Designing an antibody against the small subunit of a Marinomonas nitrite reductase

How does an antibody grip a surface that mixes charge, polar groups and greasy side chains? The site on this target, the small subunit of an NAD(P)H nitrite reductase from Marinomonas (possibly just one domain), consists mostly of loops. Leucines lie close to glutamines and a run of glutamates, so a binder must cover hydrocarbon while repaying polar groups for the water they lose.

Target sequence: MTTRWTVLCEQADLIEGAGIAAMLDGQQLALFYVPESEQKVFAISNWDPIGKANVLSRGLLANLKDQWSVASPLYKQHYELLSGQCLEEEGVQIPTWSVKLETGKVLVACE

Starting antibody Fv: VH: EVKLVESGGGLVKPGGSLKLSCAASGFTFSEYAMSWIRQTPEKRLEWVATITYISGSAYYPDSVKGRFTISKDNARNTLYLQMSSLRSGDTALYYCTRGRSFPYGFDVWGQGTTVTVSS VL: DVLMTQTPLSLPVSLGDQASISCRSSQSLQVGNGISLLEWYLQKPGQSPKLLIYKASNRASGVPDRFSGSGSGTDFTLKISRVEAEDLGVYYCFQVKQPPRTFGSGTKLEIK

Modelled complex:
């Protein structure tokens, strides 16, 4: 299947070392800008399935053993930004999207 | 030097119990997720248990859930596997492994300790 | 459970040959960013397994660049560009996307 890249927002909308919320086709995403990482930008679901709220964009970023994660502001469990895996609870994984920076824009892979 | 050394294996009858130990050295034990992986006589590898370092939660496949208990003693740098209701299918070489978190897998392994379940 | 199928089960080679080992999963291992949660391990004779590759294509620390992993989704390949004697043993793939975590059955790399 062919991957389509859609503009999600401007690079200038991102906050270094923090999350912002964004919408994609009715889905609430959390975007993180980590310019020191290989990927630079990450997109995960904003829904915390343990805390049962759209809060992950407000979480604290952590670099645990060269893995970037976000700690939920509600119960402090960590979601690895690349894979969406919860580091504390086996079998808990949240959706992630492929994103990239291109020509001052944040692009997300759809489909 | 990072090192894991298993002990406590042996011969046990079906329905019996054993407790395996894994002594860790050369790293900050409390900061690592730890797992048990077993290798059957047919050389197949099977994940048996993981205990996380952040929350201390324990996870098992259905084949051992309710029969095996993984635990960590950070003060003694020791990982344990309490096994009960043992079956012939539990016969294996049991490895202690160090992992960091999903998806990084197991970057340090011990030499293993053999458990034989036989009538 | 995710079934991990490796082929071939045995791969005889001469030293210096290129070797190619296949692993197929019964479910996609892909997550965002084009990453697949698939690992490769080598167990040399008489030794414990050692991690070679994680996230399908990333070499673990200390692993020579003659080892390369490729593939995504359900189909994965480990290649060894020039087999050396120290590369002999059994290679296992391992998926870490869906609990329970599961290994492939192994591929034995051995001298012709």
């Amino acid at each position: 299947m062919t991957t389509r890249w859609t503009v999600l927002c401007e690079q200038a909308d991102l906050i270094e070392g923090a999350g912002i919320a964004a919408m994609l086709d009715g889905q609430q995403l959390a975007l993180f800008y980590v310019p020191e990482s290989e990927q630079k930008v990450f997109a995960i679901s904003n829904w915390d399935p343990i805390g049962k709220a759209n809060v992950l964009s407000r979480g604290l970023l952590a670099n645990l053993k060269d893995q970037w994660s976000v700690a939920s502001p509600l119960y402090k469990q960590h979601y690895e930004l690349l894979s969406g895996q919860c580091l504390e609870e086996e079998g808990v994984q949240i959706p992630t999207w492929s994103v990239k920076l291109e020509t001052g824009k944040v692009l997300v892979a759809c489909e | 030097e990072v090192k894991l050394v298993e002990s406590g294996g042996g011969l046990v009858k079906p329905g019996g119990s054993l407790k395996l130990s894994c002594a860790a050295s050369g790293f900050t034990f409390s900061e690592y997720a730890m797992s048990w992986i077993r290798q059957t006589p047919e050389k197949r590898l099977e994940w048996v248990a993981t205990i996380t370092y952040i929350s201390g939660s324990a996870y098992y496949p259905d084949s051992v859930k309710g029969r095996f208990t993984i635990s960590k003693d950070n003060a003694r740098n020791t990982l344990y596997l309490q096994m009960s209701s043992l079956r012939s299918g539990d016969t294996a070489l049991y490895y202690c492994t160090r992992g960091r978190s999903f998806p990084y897998g197991f970057d340090v392994w011990g030499q293993g300790t053999t458990v034989t379940v036989s009538s | 459970d995710v079934l991990m199928t490796q082929t071939p089960l045995s791969l005889p080679v001469s030293l210096g040959d290129q070797a190619s080992i296949s692993c197929r999963s019964s479910q996609s291992l892909q997550v965002g960013n084009g990453i697949s949660l698939l690992e490769w391990y080598l167990q040399k004779p008489g030794q414990s397994p050692k991690l070679l590759i994680y996230k399908a294509s990333n070499r673990a620390s200390g692993v020579p660049d003659r080892f390369s992993g490729s593939g995504s989704g359900t189909d994965f390949t480990l290649k060894i560009s020039r087999v050396e004697a120290e590369d002999l043993g059994v290679y296992y793939c391992f998926q870490v996307k869906q609990p329970p975590r599961t290994f492939g059955s192994g591929t034995k790399l051995e001298i012709k």

All structures and binding effects here are computed estimates that only experiments could confirm. Numbering runs sequentially along each chain. Antibody residues are marked VH or VL, and all others belong to the target. Each design is compared with the parent sequence, meaning the best one so far.

What happens with E to W at position 31 and P to S at position 103, both in VH? VH E31 hydrogen-bonds through its backbone to K65, while VH P103 only grazes Q67. The pair is predicted to diminish binding, and no reliable bound structure emerges. Losing a negative charge near lysine or loosening a proline-braced loop could each be responsible.

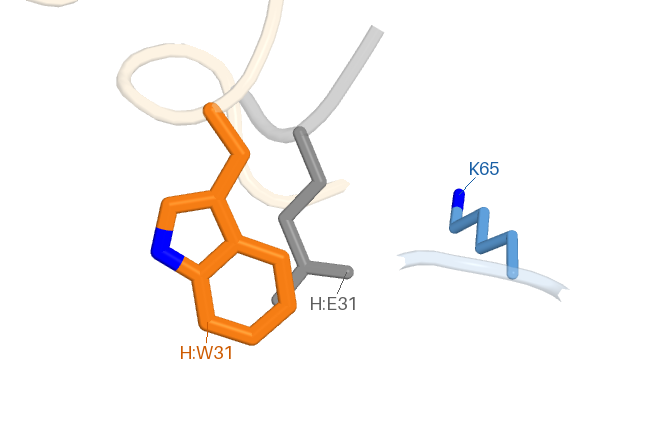
VH E to W at position 31 is shown beside K65, with the old side chain gray, the new one orange and target residues blue, as in all close-ups. Dashes in these pictures mark polar contacts in a single prediction; some don't hold up in repeat predictions, and the text doesn't count them.

How about T to V at position 52 of VH, together with N to K at position 33 of VL? VH T52 brushes L87 and E88, and VL N33 rests on L82 while its backbone bonds to S98. Predicted affinity falls. The model cannot place this antibody with confidence, so neither mutation can be singled out.

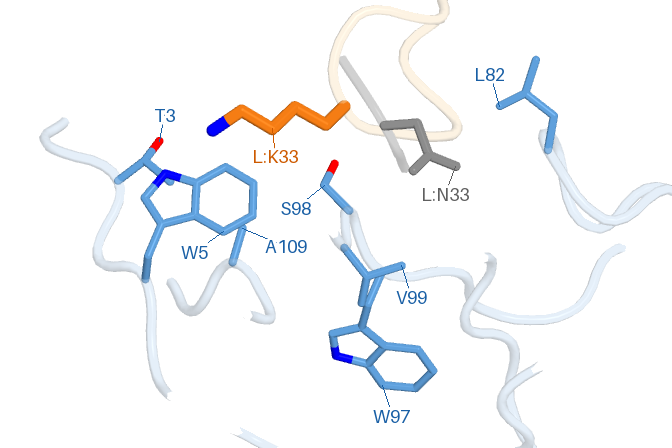
VL N to K at position 33 is overlaid on the parent's pose, near L82, W97 and S98.

What does G to S at position 32 of VL do? This glycine makes a backbone hydrogen bond to T96. Computed binding goes down, with no dependable pose to inspect. Glycine permits backbone angles that other residues resist, and this loop may need that freedom.

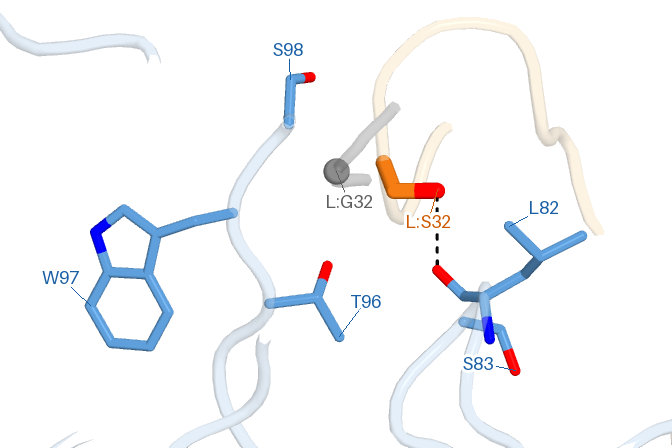
VL G to S at position 32 is shown with L82, S83 and T96.

What follows from I to V at position 54 of VH and N to Q at position 33 of VL? VH I54 lies against L87 and E88, while VL N33 contacts L82 and S98. Together they are predicted to boost binding, and both enter the parent sequence. VL Q33 hydrogen-bonds to the T96 backbone and to S98, and lies against W97 and S98. VL G32 gains a backbone bond to S83, as does VL K97 to Q93, whereas VH V54 keeps only E88. Glutamine's longer reach is a plausible cause, though this pair cannot establish that.

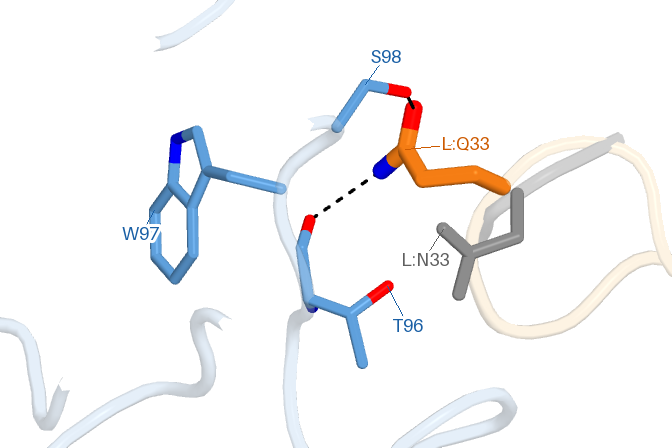
VL N to Q at position 33 is shown with T96, W97 and S98, the old binder overlaid on the new pose.

Does T to N at position 52 of VH make a difference? In the current parent, this threonine leans on E88. Predicted affinity rises sharply, and the mutation is carried forward. VH N52 keeps that contact and hydrogen-bonds to the L87 backbone. VH S55 also bonds to the E88 backbone, although VH S101 leaves L87. The amide probably reaches an exposed backbone group that threonine's shorter side chain cannot.

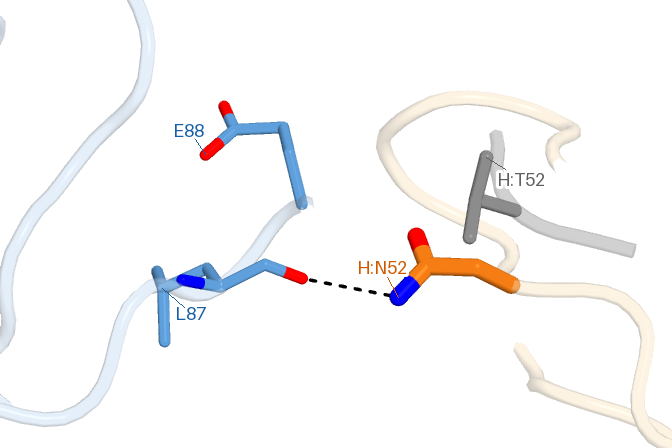
VH T to N at position 52 is shown with L87 and E88.

What is the effect of V to K at position 31 of VL? The valine nestles against S83 and Q93. Computed binding goes down steeply, and the complex can no longer be modelled with confidence. A long, charged side chain may be hard to accommodate where a compact, nonpolar one sat.

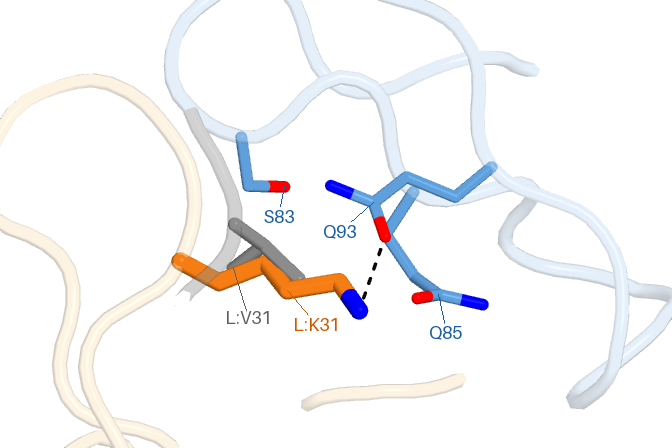
VL V to K at position 31 is shown with S83, Q85 and Q93.

How do K to N at position 97 and P to L at position 99, both in VL, play out? VL K97 touches Q93 and bonds to it through its backbone, and VL P99 covers E90 and G91. The combination is predicted to diminish binding greatly. Yet VL N97 adds a side-chain bond to Q93, and VL L99 keeps proline's partners. VL G32 does lose its bond to S83, but the contacts hardly explain so large a drop.

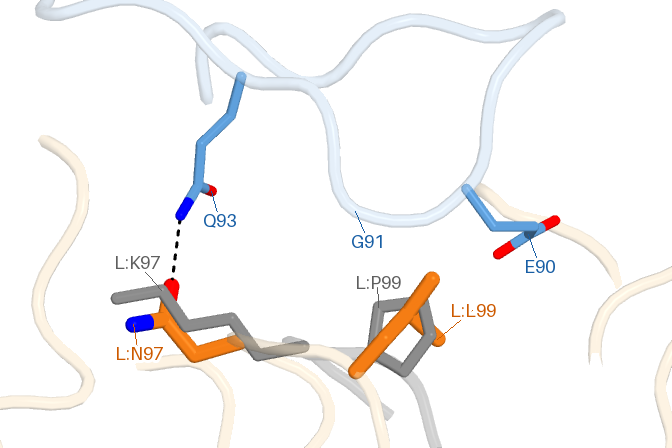
VL K to N at position 97 and P to L at position 99 are shown with E90, G91 and Q93.

What comes of F to P at position 102 of VH? The ring currently rests on S83 and Q85. Predicted affinity falls. VH P102 touches L87 instead, and VL Q33 trades its packing on S98 for L82. Proline offers less surface and constrains the backbone, either of which could spoil the fit.

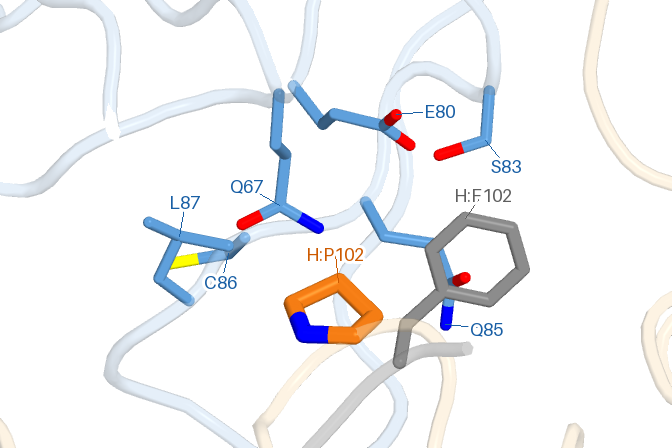
VH F to P at position 102 is shown with S83, Q85 and L87.

And V to I at position 54 of VH, which restores the starting residue? The valine contacts only E88. Computed binding goes up, so isoleucine returns to the parent sequence. It reaches L87 as well as E88, and VL Q33 gains a bond to T96, while VH S55 loses its bond to the E88 backbone. The extra carbon probably helps cover the leucine. This also suggests that the earlier paired gain came from VL Q33.

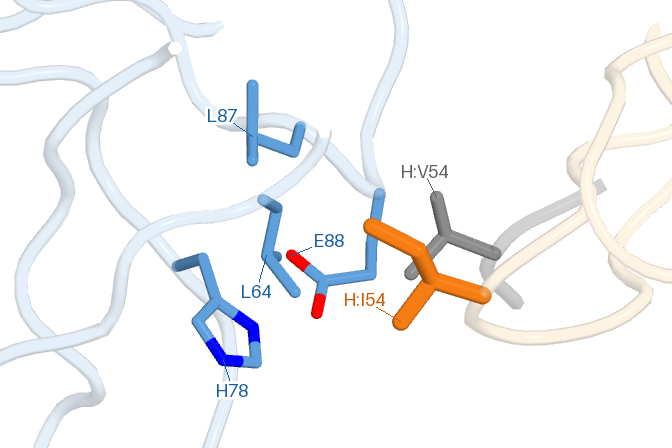
VH V to I at position 54 is shown with L64, H78, L87 and E88.

What if VH takes S to L at position 55 and Y to L at position 104? VH S55 sits against E88, and VH Y104 now only skims Q67. Predicted affinity falls a long way. VH L55 still meets E88, but VH L104 has no lasting target contact. VH N52 stops packing on E88, and VL K97 loses Q93. Such scattered losses suggest a shifted fit, which either mutation could cause.

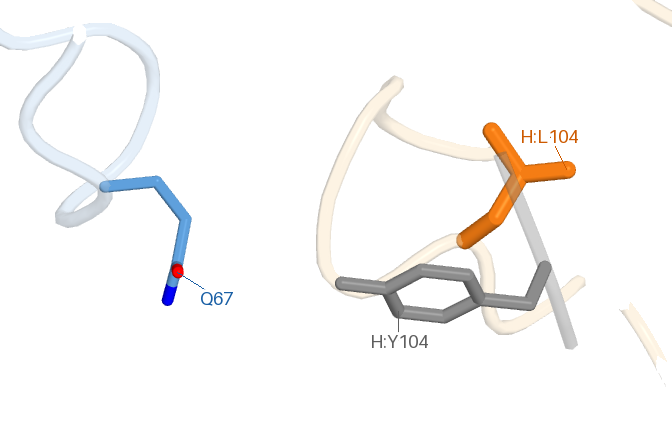
VH Y to L at position 104 is shown with Q67.

Does L to M at position 37 of VL matter? The leucine lies against Q85. Computed binding stays about level, and the parent keeps leucine. Methionine makes only glancing contact with Q85, suggesting some tolerance for a nonpolar side chain of similar size.

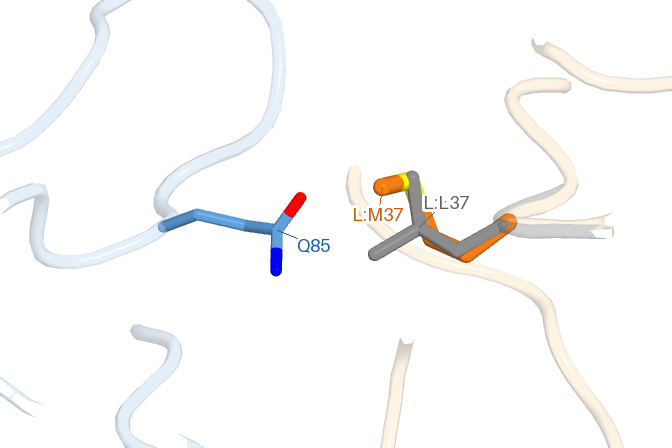
VL L to M at position 37 is shown with Q85.

Where do Y to H at position 53 and S to R at position 55 of VH lead? VH Y53 lightly touches L64 and K65, and VH S55 contacts E88. These mutations are predicted to diminish binding severely. VH H53 holds no steady contact, while VH R55 forms a salt bridge with E89 and VL K55 forms one with E80. However, VH N52 moves its bond from the L87 backbone to that of E88, and VH I54 leaves L87. The new charge pairs, which compete with water, may not repay the lost hold on L87.

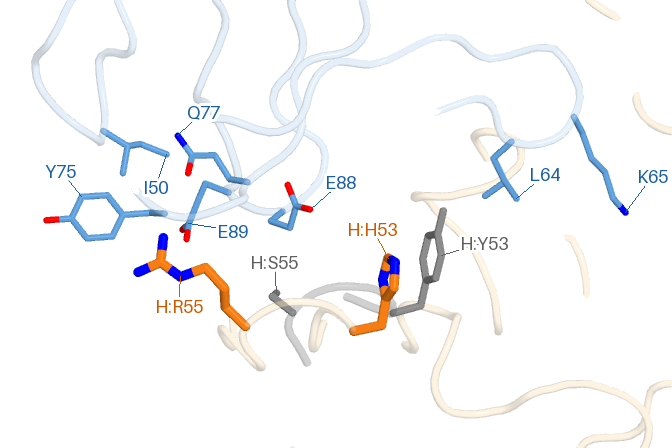
VH Y to H at position 53 and S to R at position 55 are shown with L64, K65, E88 and E89.

What happens with V to T at position 31 of VL? This swaps a methyl for a hydroxyl in the side chain that touches S83 and Q93. Computed binding goes down markedly. VL T31 keeps only S83, VL G32 loses its bond to S83, and VL Q33 loses its hold on T96, despite new VH bonds elsewhere. Taken with the lysine result, this suggests that a nonpolar valine helps position the whole loop.

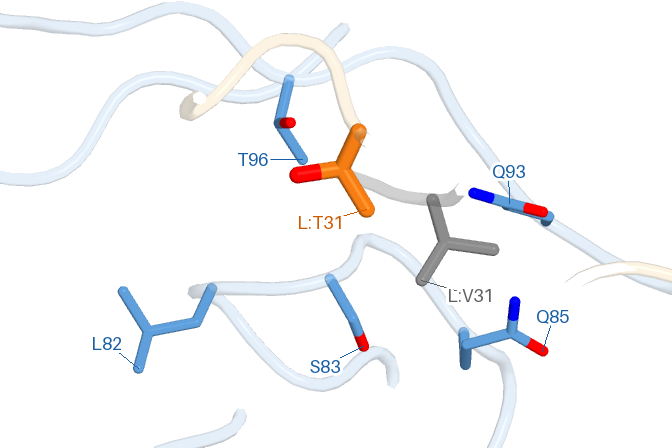
VL V to T at position 31 is shown with S83, Q93 and T96.

How does K to W at position 97 of VL fare? The lysine lies along Q93, with its backbone bonded to that residue. Predicted affinity falls heavily. Tryptophan merely brushes Q85 and Q93, while VL V31, VL L37 and VL P99 lose Q93, Q85 and E90, respectively. The bulky ring may push these neighbors out of place.

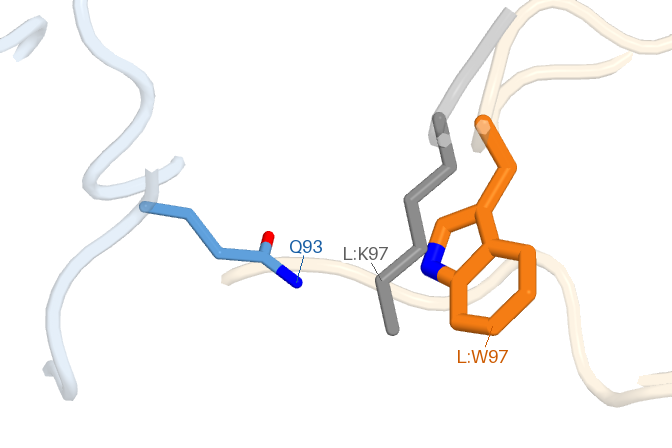
VL K to W at position 97 is shown with Q93.

What about S to D at position 55 of VH? The serine sits against E88. This mutation is predicted to diminish binding. Aspartate stays against E88, but VH N52 stops packing there and again switches its bond from the L87 backbone to that of E88. Charge repulsion may contribute, although all the replacements tried here, whatever their charge, come with disturbed VH N52 contacts, so size may matter too.

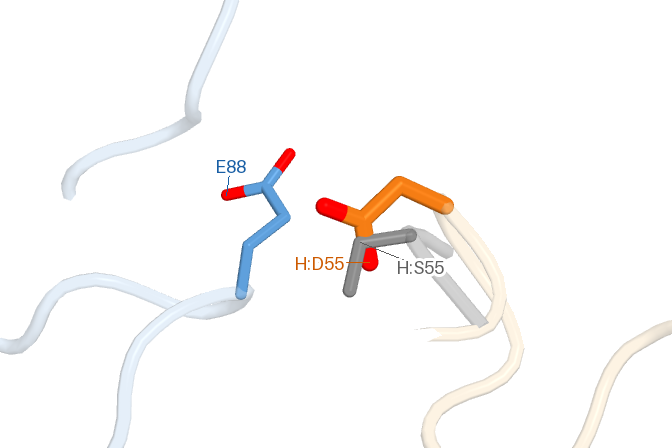
VH S to D at position 55 is shown with E88.

What results from N to I at position 52 and F to L at position 102 of VH? VH N52 bonds to the L87 backbone and touches E88, while VH F102 now rests on L87. Computed binding goes down substantially. VH L102 retains its contact, but VH I52 only grazes L87. Isoleucine's side chain cannot hydrogen-bond, a likely cost, though losing the aromatic ring may also count.

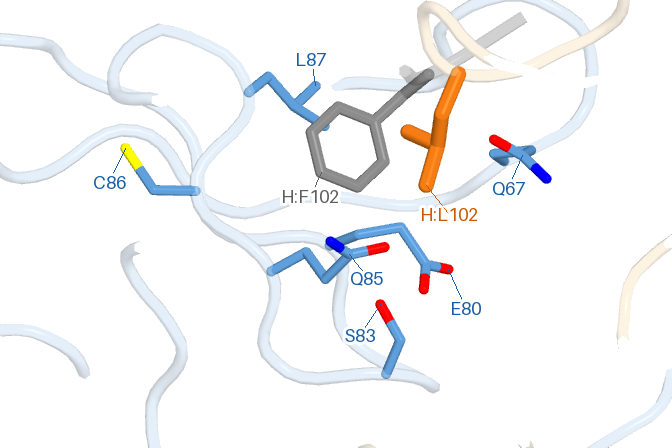
VH F to L at position 102 is shown with S83, Q85 and L87.

What do I to S at position 35 and L to Y at position 37 of VL bring? VL I35 covers L82 and S83, and VL L37 meets Q85. Predicted affinity falls considerably. VL Y37 keeps Q85 and bonds to S83, but VL S35 makes no stable contact. VL G32 loses its S83 bond, and VH F102 shifts from L87 to E90. Lost nonpolar cover and crowding by tyrosine are both possible causes.

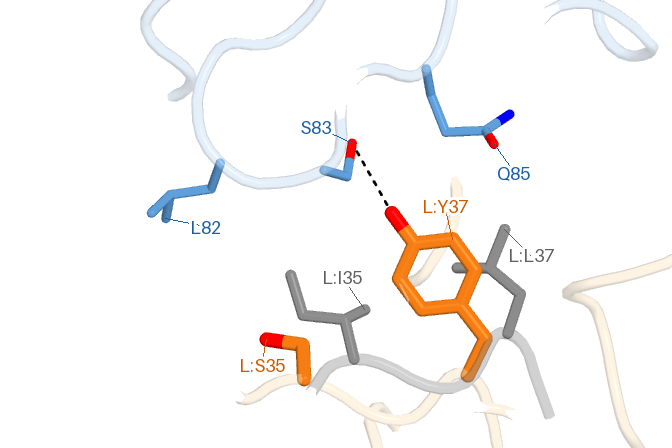
VL I to S at position 35 and L to Y at position 37 are shown with L82, S83 and Q85.

The best design overall differs from the start by T to N at position 52 of VH and N to Q at position 33 of VL. Its predicted binding is far stronger, and its interface is modelled with confidence.

Final sequence: VH: EVKLVESGGGLVKPGGSLKLSCAASGFTFSEYAMSWIRQTPEKRLEWVATINYISGSAYYPDSVKGRFTISKDNARNTLYLQMSSLRSGDTALYYCTRGRSFPYGFDVWGQGTTVTVSS VL: DVLMTQTPLSLPVSLGDQASISCRSSQSLQVGQGISLLEWYLQKPGQSPKLLIYKASNRASGVPDRFSGSGSGTDFTLKISRVEAEDLGVYYCFQVKQPPRTFGSGTKLEIK

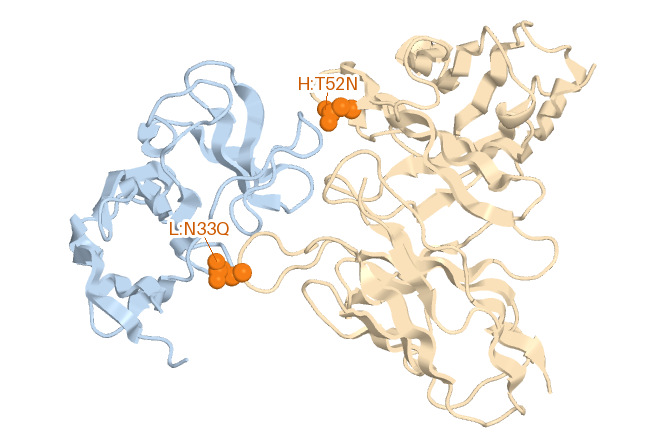
The final complex has the target in pale blue, the antibody in pale orange and the side chains that differ from the start as orange spheres.

So what does this target want? The predictions favor neutral amides that reach its backbone: VH N52 at L87, and VL Q33 at T96, with further contact to W97 and S98. Around them, they favor nonpolar cover, with VH I54 and VH F102 on L87, VL V31 on S83 and Q93, and probably VL I35 on L82. They also favor keeping glycine at VL position 32, a small serine at VH position 55 and lysine at VL position 97. VH Y59 and VL R101 engage the glutamate run throughout the final model's acidic patch, though neither is tested by mutation.

The predictions discourage polar or charged residues at VL position 31, a bulky ring at VL position 97, proline at VH position 102 and acid beside E88. An added salt bridge or hydrogen bond is no guarantee of better computed binding, especially when the contacts at L87, S83 or T96 give way.